Side-chain replacements in a nanobody directed at a post-transcriptional regulator

The target is a post-transcriptional regulator from Alicyclobacillaceae, possibly a single domain of it.

Target sequence: MNGSDDKVTIGSSDDTNEFVESQKTEESSAKSLLSADELSLMIEELCHSKAEEFSFFGYKNITGQEIWECVSSRYKKGMPPLYKIVDDILSLRVNAFMDWALMSVYKR

Starting nanobody, numbered sequentially along the chain: QVQLQESGGGLVQAGGSLRLSCTYSGQTFGILFLGWFRQAPGKERETVATIEVADGGTQYADAVKGRFTISRDNAKDTVYLEMNSLKPEDTAVYYCASIVRSPKPGFDINWGQGTQVTVSS

Co-folded model of the target and the binder:
Amino acid sequence: MNGSDDKVTIGSSDDTNEFVESQKTEESSAKSLLSADELSLMIEELCHSKAEEFSFFGYKNITGQEIWECVSSRYKKGMPPLYKIVDDILSLRVNAFMDWALMSVYKR
Amino acid sequence: QVQLQESGGGLVQAGGSLRLSCTYSGQTFGILFLGWFRQAPGKERETVATIEVADGGTQYADAVKGRFTISRDNAKDTVYLEMNSLKPEDTAVYYCASIVRSPKPGFDINWGQGTQVTVSS
């Protein structure tokens, strides 16, 4: 939805994607405010990229949705900082994902 | 999913101070950020201040840096906006909002109802 919805964000309305890496080295210049839409797009693209990575290793039919479900399943007791969420997606290993997927089948 | 309720708005003279409060409830474990936003008549809603729940990191719009402070009391599920050195330009409806985890990759935003702040000259 392009600016369809409430795009009001932690930055200003219609602000650019300037999520500050929590790390203070920012170079502060990286410090910025993001919209919920921009943050969502970033997470969606990271999860899709991870699913493609697993596909290169021969694990077909994994979706970015499943990557997100796997990573975020550990956040049931509270969200970590954004940089940790990004790190968790980037560092997810295929065997950890497959173990999680197997446990999810048993919980059906 | 997350419900937000603001209080503390009102009329204040320029130079004065005001403290806004916002209590949040519901599925609060999914909250990544809490924030205060404002909308002046005829203008678009803009971010005032945000706080990242996990580590307390804060950000402020340039127009309010040094005058406003966002803080959170985790035990009471309440976020505050302390507003000092208020100017007529700060007159707006102030909204509390949360950025929360979505079932889809990404996040959603939940809004409070808003509280009026009016700063007279």

All structures and binding effects described here are predicted by computation rather than measured.

1. As a result of Gly30Asn, Ile99Tyr and Pro103Asn, predicted affinity increases, and this design becomes the incumbent. In CDR3, Ile99 only grazes target Ala36 and Leu39, whereas Tyr99 packs against both and Ser35 and hydrogen-bonds to the target backbone at Leu34. Asn103 gains a backbone hydrogen bond to target Gln65, while CDR1 position 30 stays marginal to target Met79. Tyrosine's ring and hydroxyl seem well suited to their site, but no replacement can be credited alone.

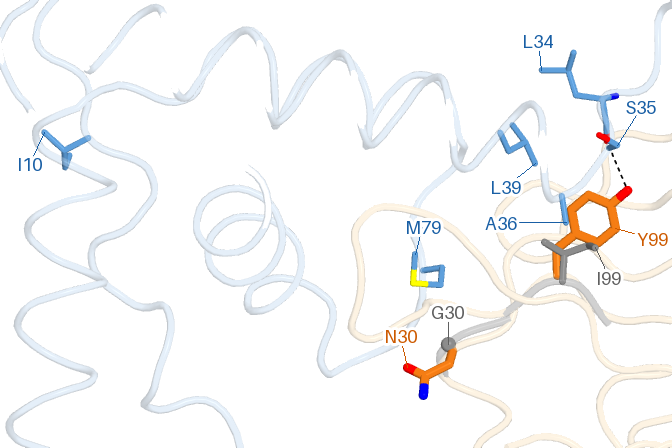
Ile99Tyr and Gly30Asn, with old side chains in gray, new ones in orange, and target residues including Leu34, Ala36, Leu39 and Met79 in blue. Throughout, dashed lines are the polar contacts of just the one model drawn; the text goes by what most predictions agree on, which may be fewer bonds.

2. Against the target, Gly106Tyr makes for a worse predicted binder, and the incumbent stands. The CDR3 glycine lightly touches target Ser40, Ile43 and Trp68. Tyrosine packs against target Ile43, Glu44, Cys47, Gln65 and Trp68 and hydrogen-bonds to the backbone of Gly64 and Gln65. However, binder Lys104 loses its backbone bond to target Trp68, and binder Pro105 leaves target Ile43 and Glu44. The new contacts apparently fail to repay the disturbance to the loop.

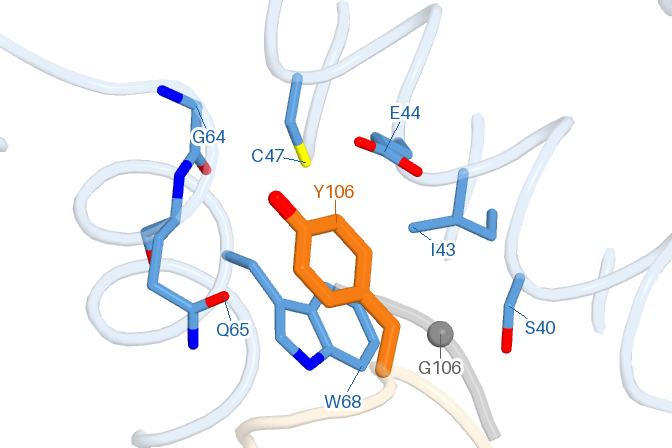
Gly106Tyr beside target Ile43, Glu44, Cys47, Gln65 and Trp68.

3. After Ala54Met, Gln59Ser and Pro105Met, the binder shows a large predicted loss in affinity relative to the incumbent, with no reliable placement on the target. In the incumbent, CDR2 residues Ala54 and Gln59 rest on target Pro80 and Pro81 and on Leu33, respectively, while Pro105 in CDR3 meets target Ile43, Glu44, Gln65 and Trp68. Flexible methionines may substitute poorly for these compact alanine and proline side chains.

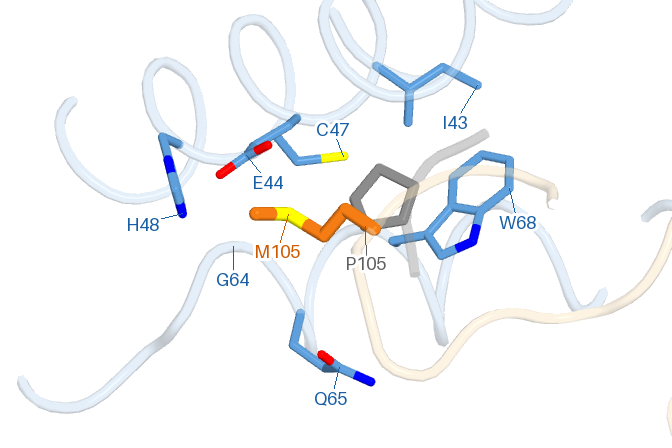
Pro105Met near target Ile43, Glu44, Gln65 and Trp68.

4. Predicted affinity for the variant with Asn103Leu, Pro105Ala and Gly106Asp goes down sharply, and no dependable complex emerges. The replacements all fall in the CDR3 stretch that meets target Ile43, Gln65 and Trp68. Exchanging a rigid proline and a flexible glycine could reshape the loop, and aspartate would bring a negative charge near target Glu44, but these effects cannot be separated.

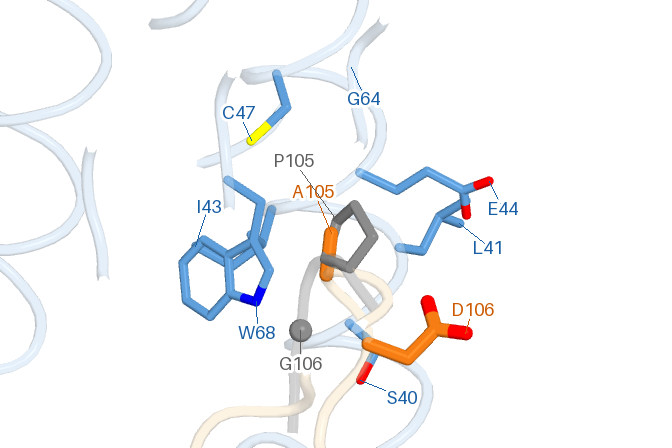
Pro105Ala and Gly106Asp, superimposed on the incumbent's pose, near target Ser40, Ile43, Glu44 and Trp68.

5. With Phe29Ser, modelled target binding is enhanced, and this design becomes the incumbent. Both residues at this CDR1 position form the same backbone-to-backbone hydrogen bond with target Met79, so the contacts do not explain the gain. A small polar group may simply sit more comfortably than a phenyl ring beside the target's lysine-bearing loop.

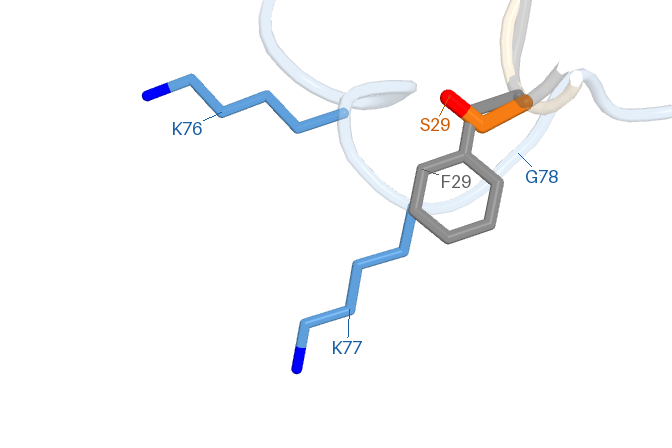
Phe29Ser, with the earlier binder superimposed on the variant's pose, beside target Lys76, Lys77 and Gly78.

6. The combination of Ser29Asp, Asn30Ile and Leu32Tyr probably binds far more loosely than the incumbent, as the prediction finds no convincing bound arrangement. In the incumbent's CDR1, Ser29 bonds to the backbone of target Met79, Asn30 skims that residue, and Leu32 packs against target Leu82. A tyrosine might crowd this hydrophobic patch, though any of the replacements could be responsible.

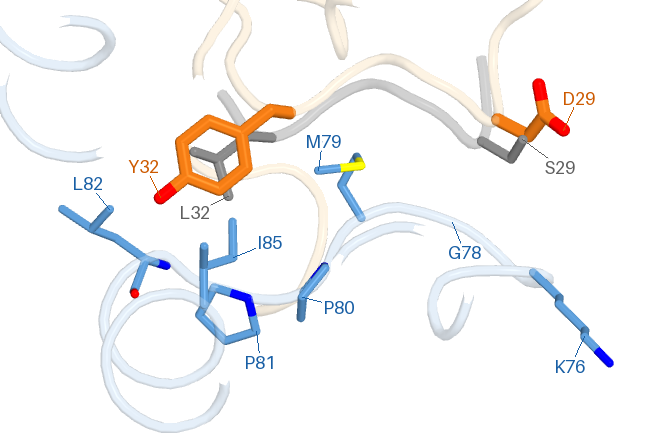
Leu32Tyr and Ser29Asp near target Lys76, Met79, Leu82 and Ile85.

7. As a result of Asn30Tyr, Asp55Ile and Asn103Leu, predicted affinity decreases steeply, and the binder's position becomes uncertain. The original residues lie in different loops: Asn30 brushes target Met79, Asp55 rests on target Pro81, and Asn103 makes a backbone bond to target Gln65. Each gives way to a more hydrophobic side chain, which may be unfavorable if these positions remain partly in water.

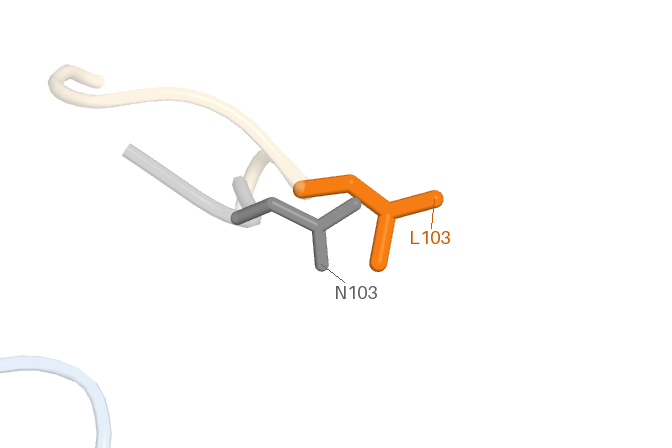
Asn103Leu, superimposed on the incumbent's pose, with no target residue near enough to be drawn.

8. Against the target, Ser29Tyr, Asp55Ile, Gln59Leu and Lys104Trp make for a much worse predicted binder. Tyr29 keeps the backbone bond to target Met79, Ile55 stays on target Pro81, and Leu59 reaches target Leu33, where the glutamine now has no stable contact. Trp104 trades a backbone bond to target Trp68 for packing against Glu44, Cys47, Gly64, Gln65 and Trp68. The binder shifts, its Asn103 loses the bond to target Gln65, and its Pro105 leaves target Ile43 and Gln65. Added bulk again seems to displace existing CDR3 contacts.

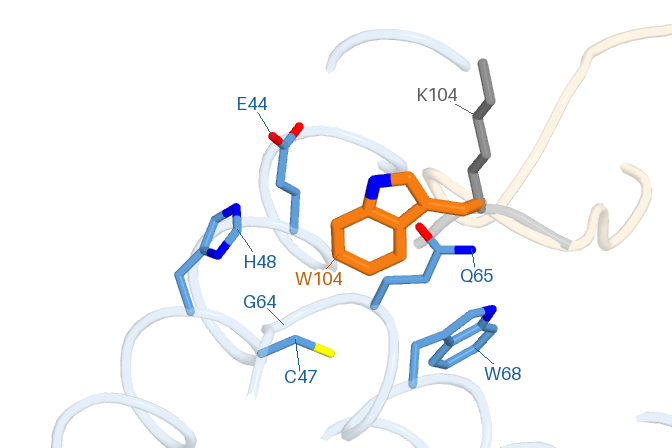
Lys104Trp beside target Glu44, Cys47, Gly64, Gln65 and Trp68.

9. After Leu32Ala, Val53Trp, Arg101Leu and Ile109Thr, the binder shows a predicted gain in affinity, and this design becomes the incumbent. In CDR3, Leu101 gives up arginine's hydrogen bond to the backbone of target Ser72 but adds Tyr75 to its packing against Trp68 and Met79, a surface suited to a nonpolar side chain. Position 32 moves from target Leu82 to Met79, and binder Phe107 leaves target Met79 for Ile43 and Ile85. Thr109 largely withdraws from target Ala36, and CDR2 position 53 has no lasting target contact before or after. The gain may reflect this collective hydrophobic repacking.

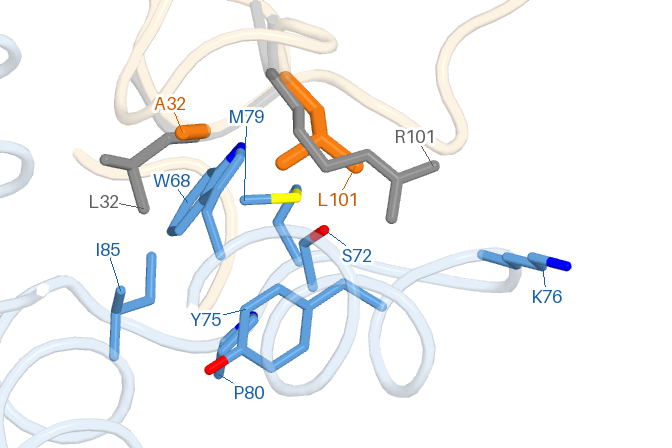
Arg101Leu and Leu32Ala among target Trp68, Ser72, Tyr75, Met79 and Ile85.

10. Predicted affinity for the Leu101Ile variant goes down markedly. Isoleucine retains target Trp68 and Met79 but misses Tyr75, and binder Phe107 loses target Ile85. Because the two residues are isomers, shape is the likely cause: branching next to the backbone appears to fit this site less well than leucine's more distant fork.

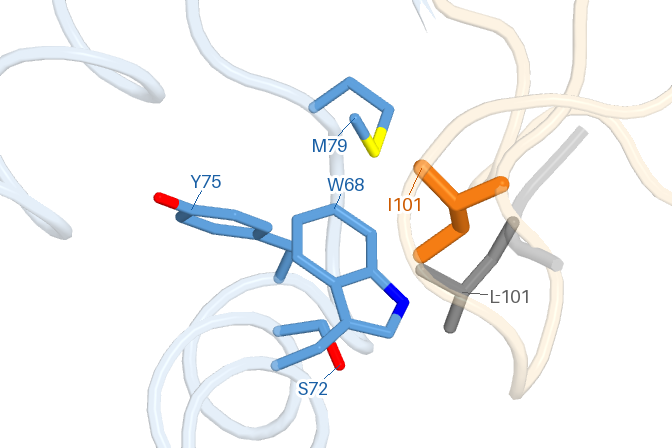
Leu101Ile beside target Trp68, Ser72, Tyr75 and Met79.

11. With Ser29Ile, Glu52Pro, Tyr99Phe and Phe107Val, modelled target binding is greatly diminished, and no trustworthy complex is obtained. Ser29 by now only skirts target residues Tyr75 to Met79, but the other positions are well engaged. Proline cannot reproduce the bond from CDR2 Glu52 to the backbone of target Leu82, phenylalanine lacks the hydroxyl for bonding to target Leu34, and valine offers less surface to target Leu39, Ile43 and Ile85. Their individual costs are unknown.

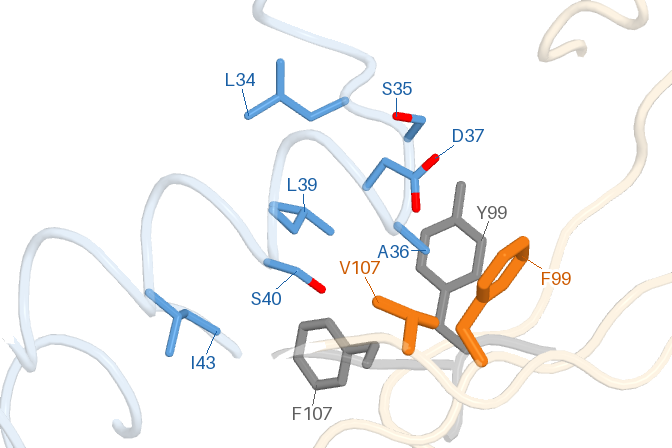
Phe107Val and Tyr99Phe, superimposed on the incumbent's pose, near target Leu34, Ala36, Leu39, Ser40 and Ile43.

12. The Asn103Met variant is predicted to bind more loosely than the incumbent. The backbone hydrogen bond to target Gln65 survives, so the contacts leave the loss unexplained. Asparagine may better suit an exposed bend in CDR3, an inference consistent with both unfavorable designs containing Leu103.

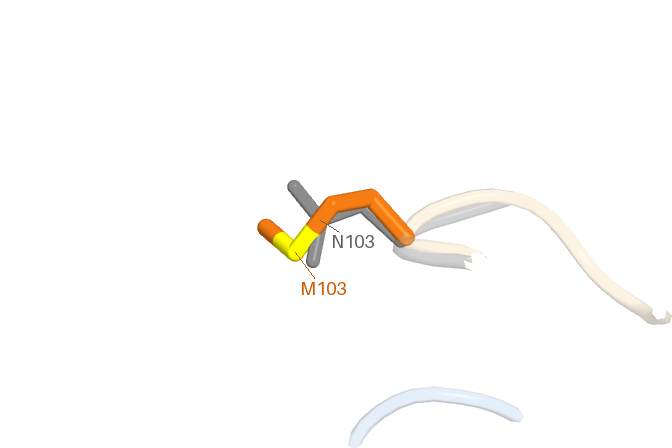
Asn103Met, with no target residue close enough to appear.

13. As a result of Gly106Ala, predicted affinity decreases substantially. Alanine only grazes target Ser40 and Glu44, yet the effects spread. Binder Phe107 gains target Ala36, but binder Ala32, Thr50 and Leu101 lose target Met79, Leu33 and Tyr75, respectively. Since both a methyl group and a tyrosine ring are unfavorable here, the loop may depend on backbone angles that glycine adopts most easily.

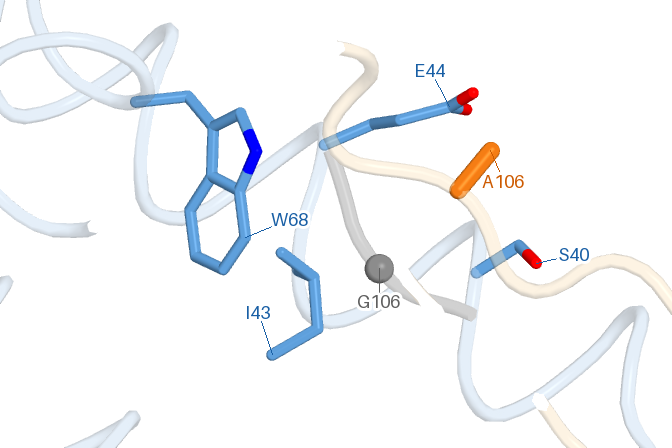
Gly106Ala beside target Ser40, Ile43, Glu44 and Trp68.

14. Against the target, Ser29Gly, Asn30Gln, Thr50Val and Phe107Val make for a far worse predicted binder. Gly29 restores the backbone bond to target Met79, and Gln30 remains peripheral. In CDR2, Val50 loses threonine's packing against target Leu33. Val107 keeps target Leu39 and the backbone bond to Ser40, and adds Ala36, but reaches neither Ile43 nor Ile85. Binder Ala32 also leaves target Met79. The thinner hydrophobic packing plausibly accounts for the decline.

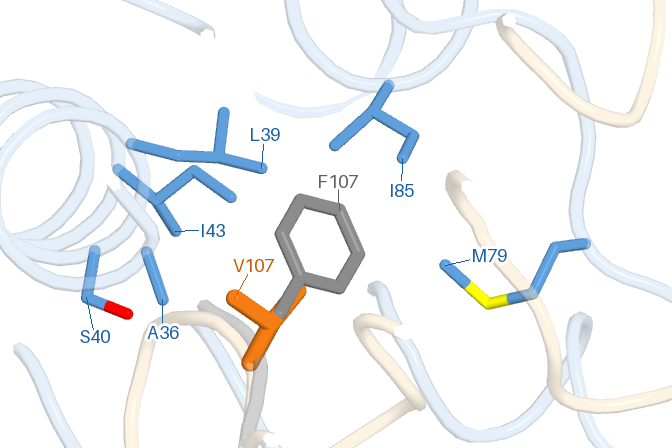
Phe107Val among target Ala36, Leu39, Ser40, Ile43 and Ile85.

15. After Ala32Val, Trp53Val and Asn103Pro, the binder shows a large predicted loss in affinity relative to the incumbent. Local contacts hardly change: Val32 rests on target Met79, position 53 stays disengaged, and Pro103 keeps the backbone bond to target Gln65. Elsewhere, binder Phe33 and Thr50 lose target Leu39 and Leu33, respectively, suggesting an indirect effect on how the loops sit.

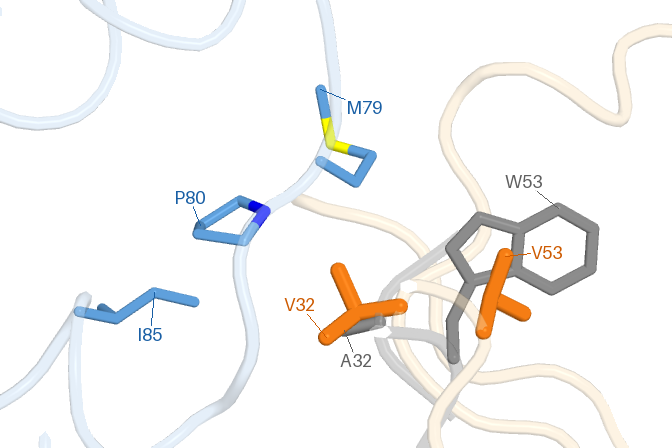
Ala32Val and Trp53Val, shown with target Met79, Pro80 and Ile85.

16. Predicted affinity for the variant with Asn30Gln, Ile31Phe, Tyr99Ser and Gly106Pro goes down. Gln30 gains a hydrogen bond to the backbone of target Lys76, Phe31 remains marginal to target Met79, and Pro106 packs against target Ser40, Ile43, Glu44 and Trp68. Ser99, however, loses tyrosine's packing and its bond to target Leu34. The binder shifts, gaining contacts with target Gln65 and Glu69 while its Ala32, Phe33 and Thr50 lose target Met79, Leu82 and Leu33, respectively. The exchange seems a poor one.

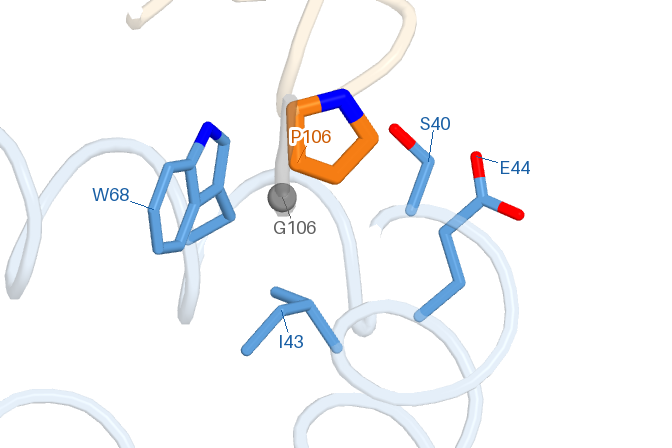
Gly106Pro, with the incumbent superimposed on the variant's pose, near target Ser40, Ile43, Glu44 and Trp68.

17. With Ala54Leu, modelled target binding is strongly diminished. Leucine meets the same target residues as alanine, Pro80 and Pro81, while binder Thr50 loses target Leu33. The larger side chain may hold CDR2 away from the surface, which would also fit the earlier result for the design containing Met54.

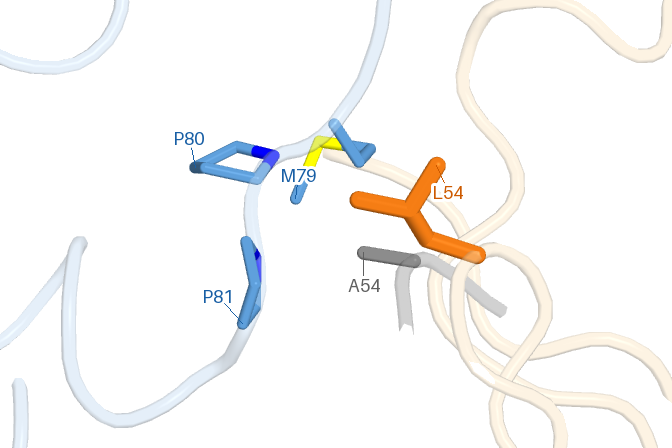
Ala54Leu beside target Met79, Pro80 and Pro81.

The best design overall is design 9, which has a confidently modelled interface and is predicted to bind far better than the starting nanobody. It carries Phe29Ser, Gly30Asn, Leu32Ala, Val53Trp, Ile99Tyr, Arg101Leu, Pro103Asn and Ile109Thr.

Final sequence: QVQLQESGGGLVQAGGSLRLSCTYSGQTSNIAFLGWFRQAPGKERETVATIEWADGGTQYADAVKGRFTISRDNAKDTVYLEMNSLKPEDTAVYYCASYVLSNKPGFDTNWGQGTQVTVSS

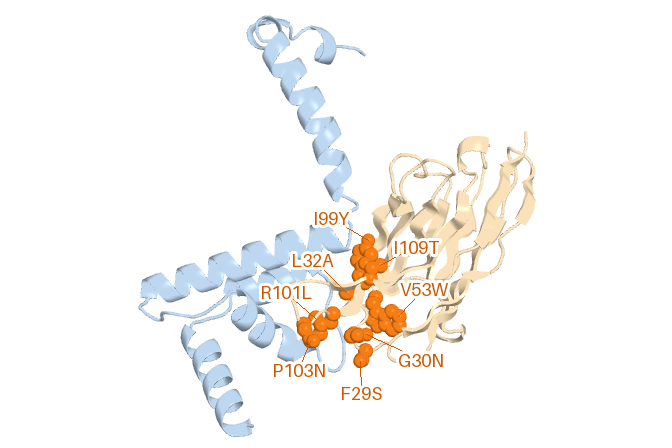
The final complex, with the target in pale blue, the binder in pale orange, and side chains that differ from the start as orange spheres.

The predictions favor a binder whose CDR3 fits closely against the target's hydrophobic helical surfaces. They support leucine rather than isoleucine at binder position 101, against target Trp68, Tyr75 and Met79. Evidence from combined replacements also favors Tyr99, which covers target Ala36 and Leu39 and bonds to Leu34, and Phe107, which spans target Leu39, Ile43 and Ile85. Between them, binder residues 102 to 104 make backbone bonds to target Gln65 and Trp68, with asparagine preferred at 103, while Pro105 supplies packing and position 106 is best left as glycine.

Around the target's Lys76 to Pro81 loop, the predictions favor small binder residues: Ser29, Ala54 and, less certainly, Ala32. Binder Glu52 bonds to the backbone of target Leu82, binder Phe33 covers target Leu39 and Leu82, and binder Thr50 joins framework Thr47 on target Leu33. The changes to avoid are enlarging positions 54 or 106, placing hydrophobic residues at 103, shrinking the aromatic side chains at 99 or 107, and adding bulk that gains local contacts by displacing neighboring ones.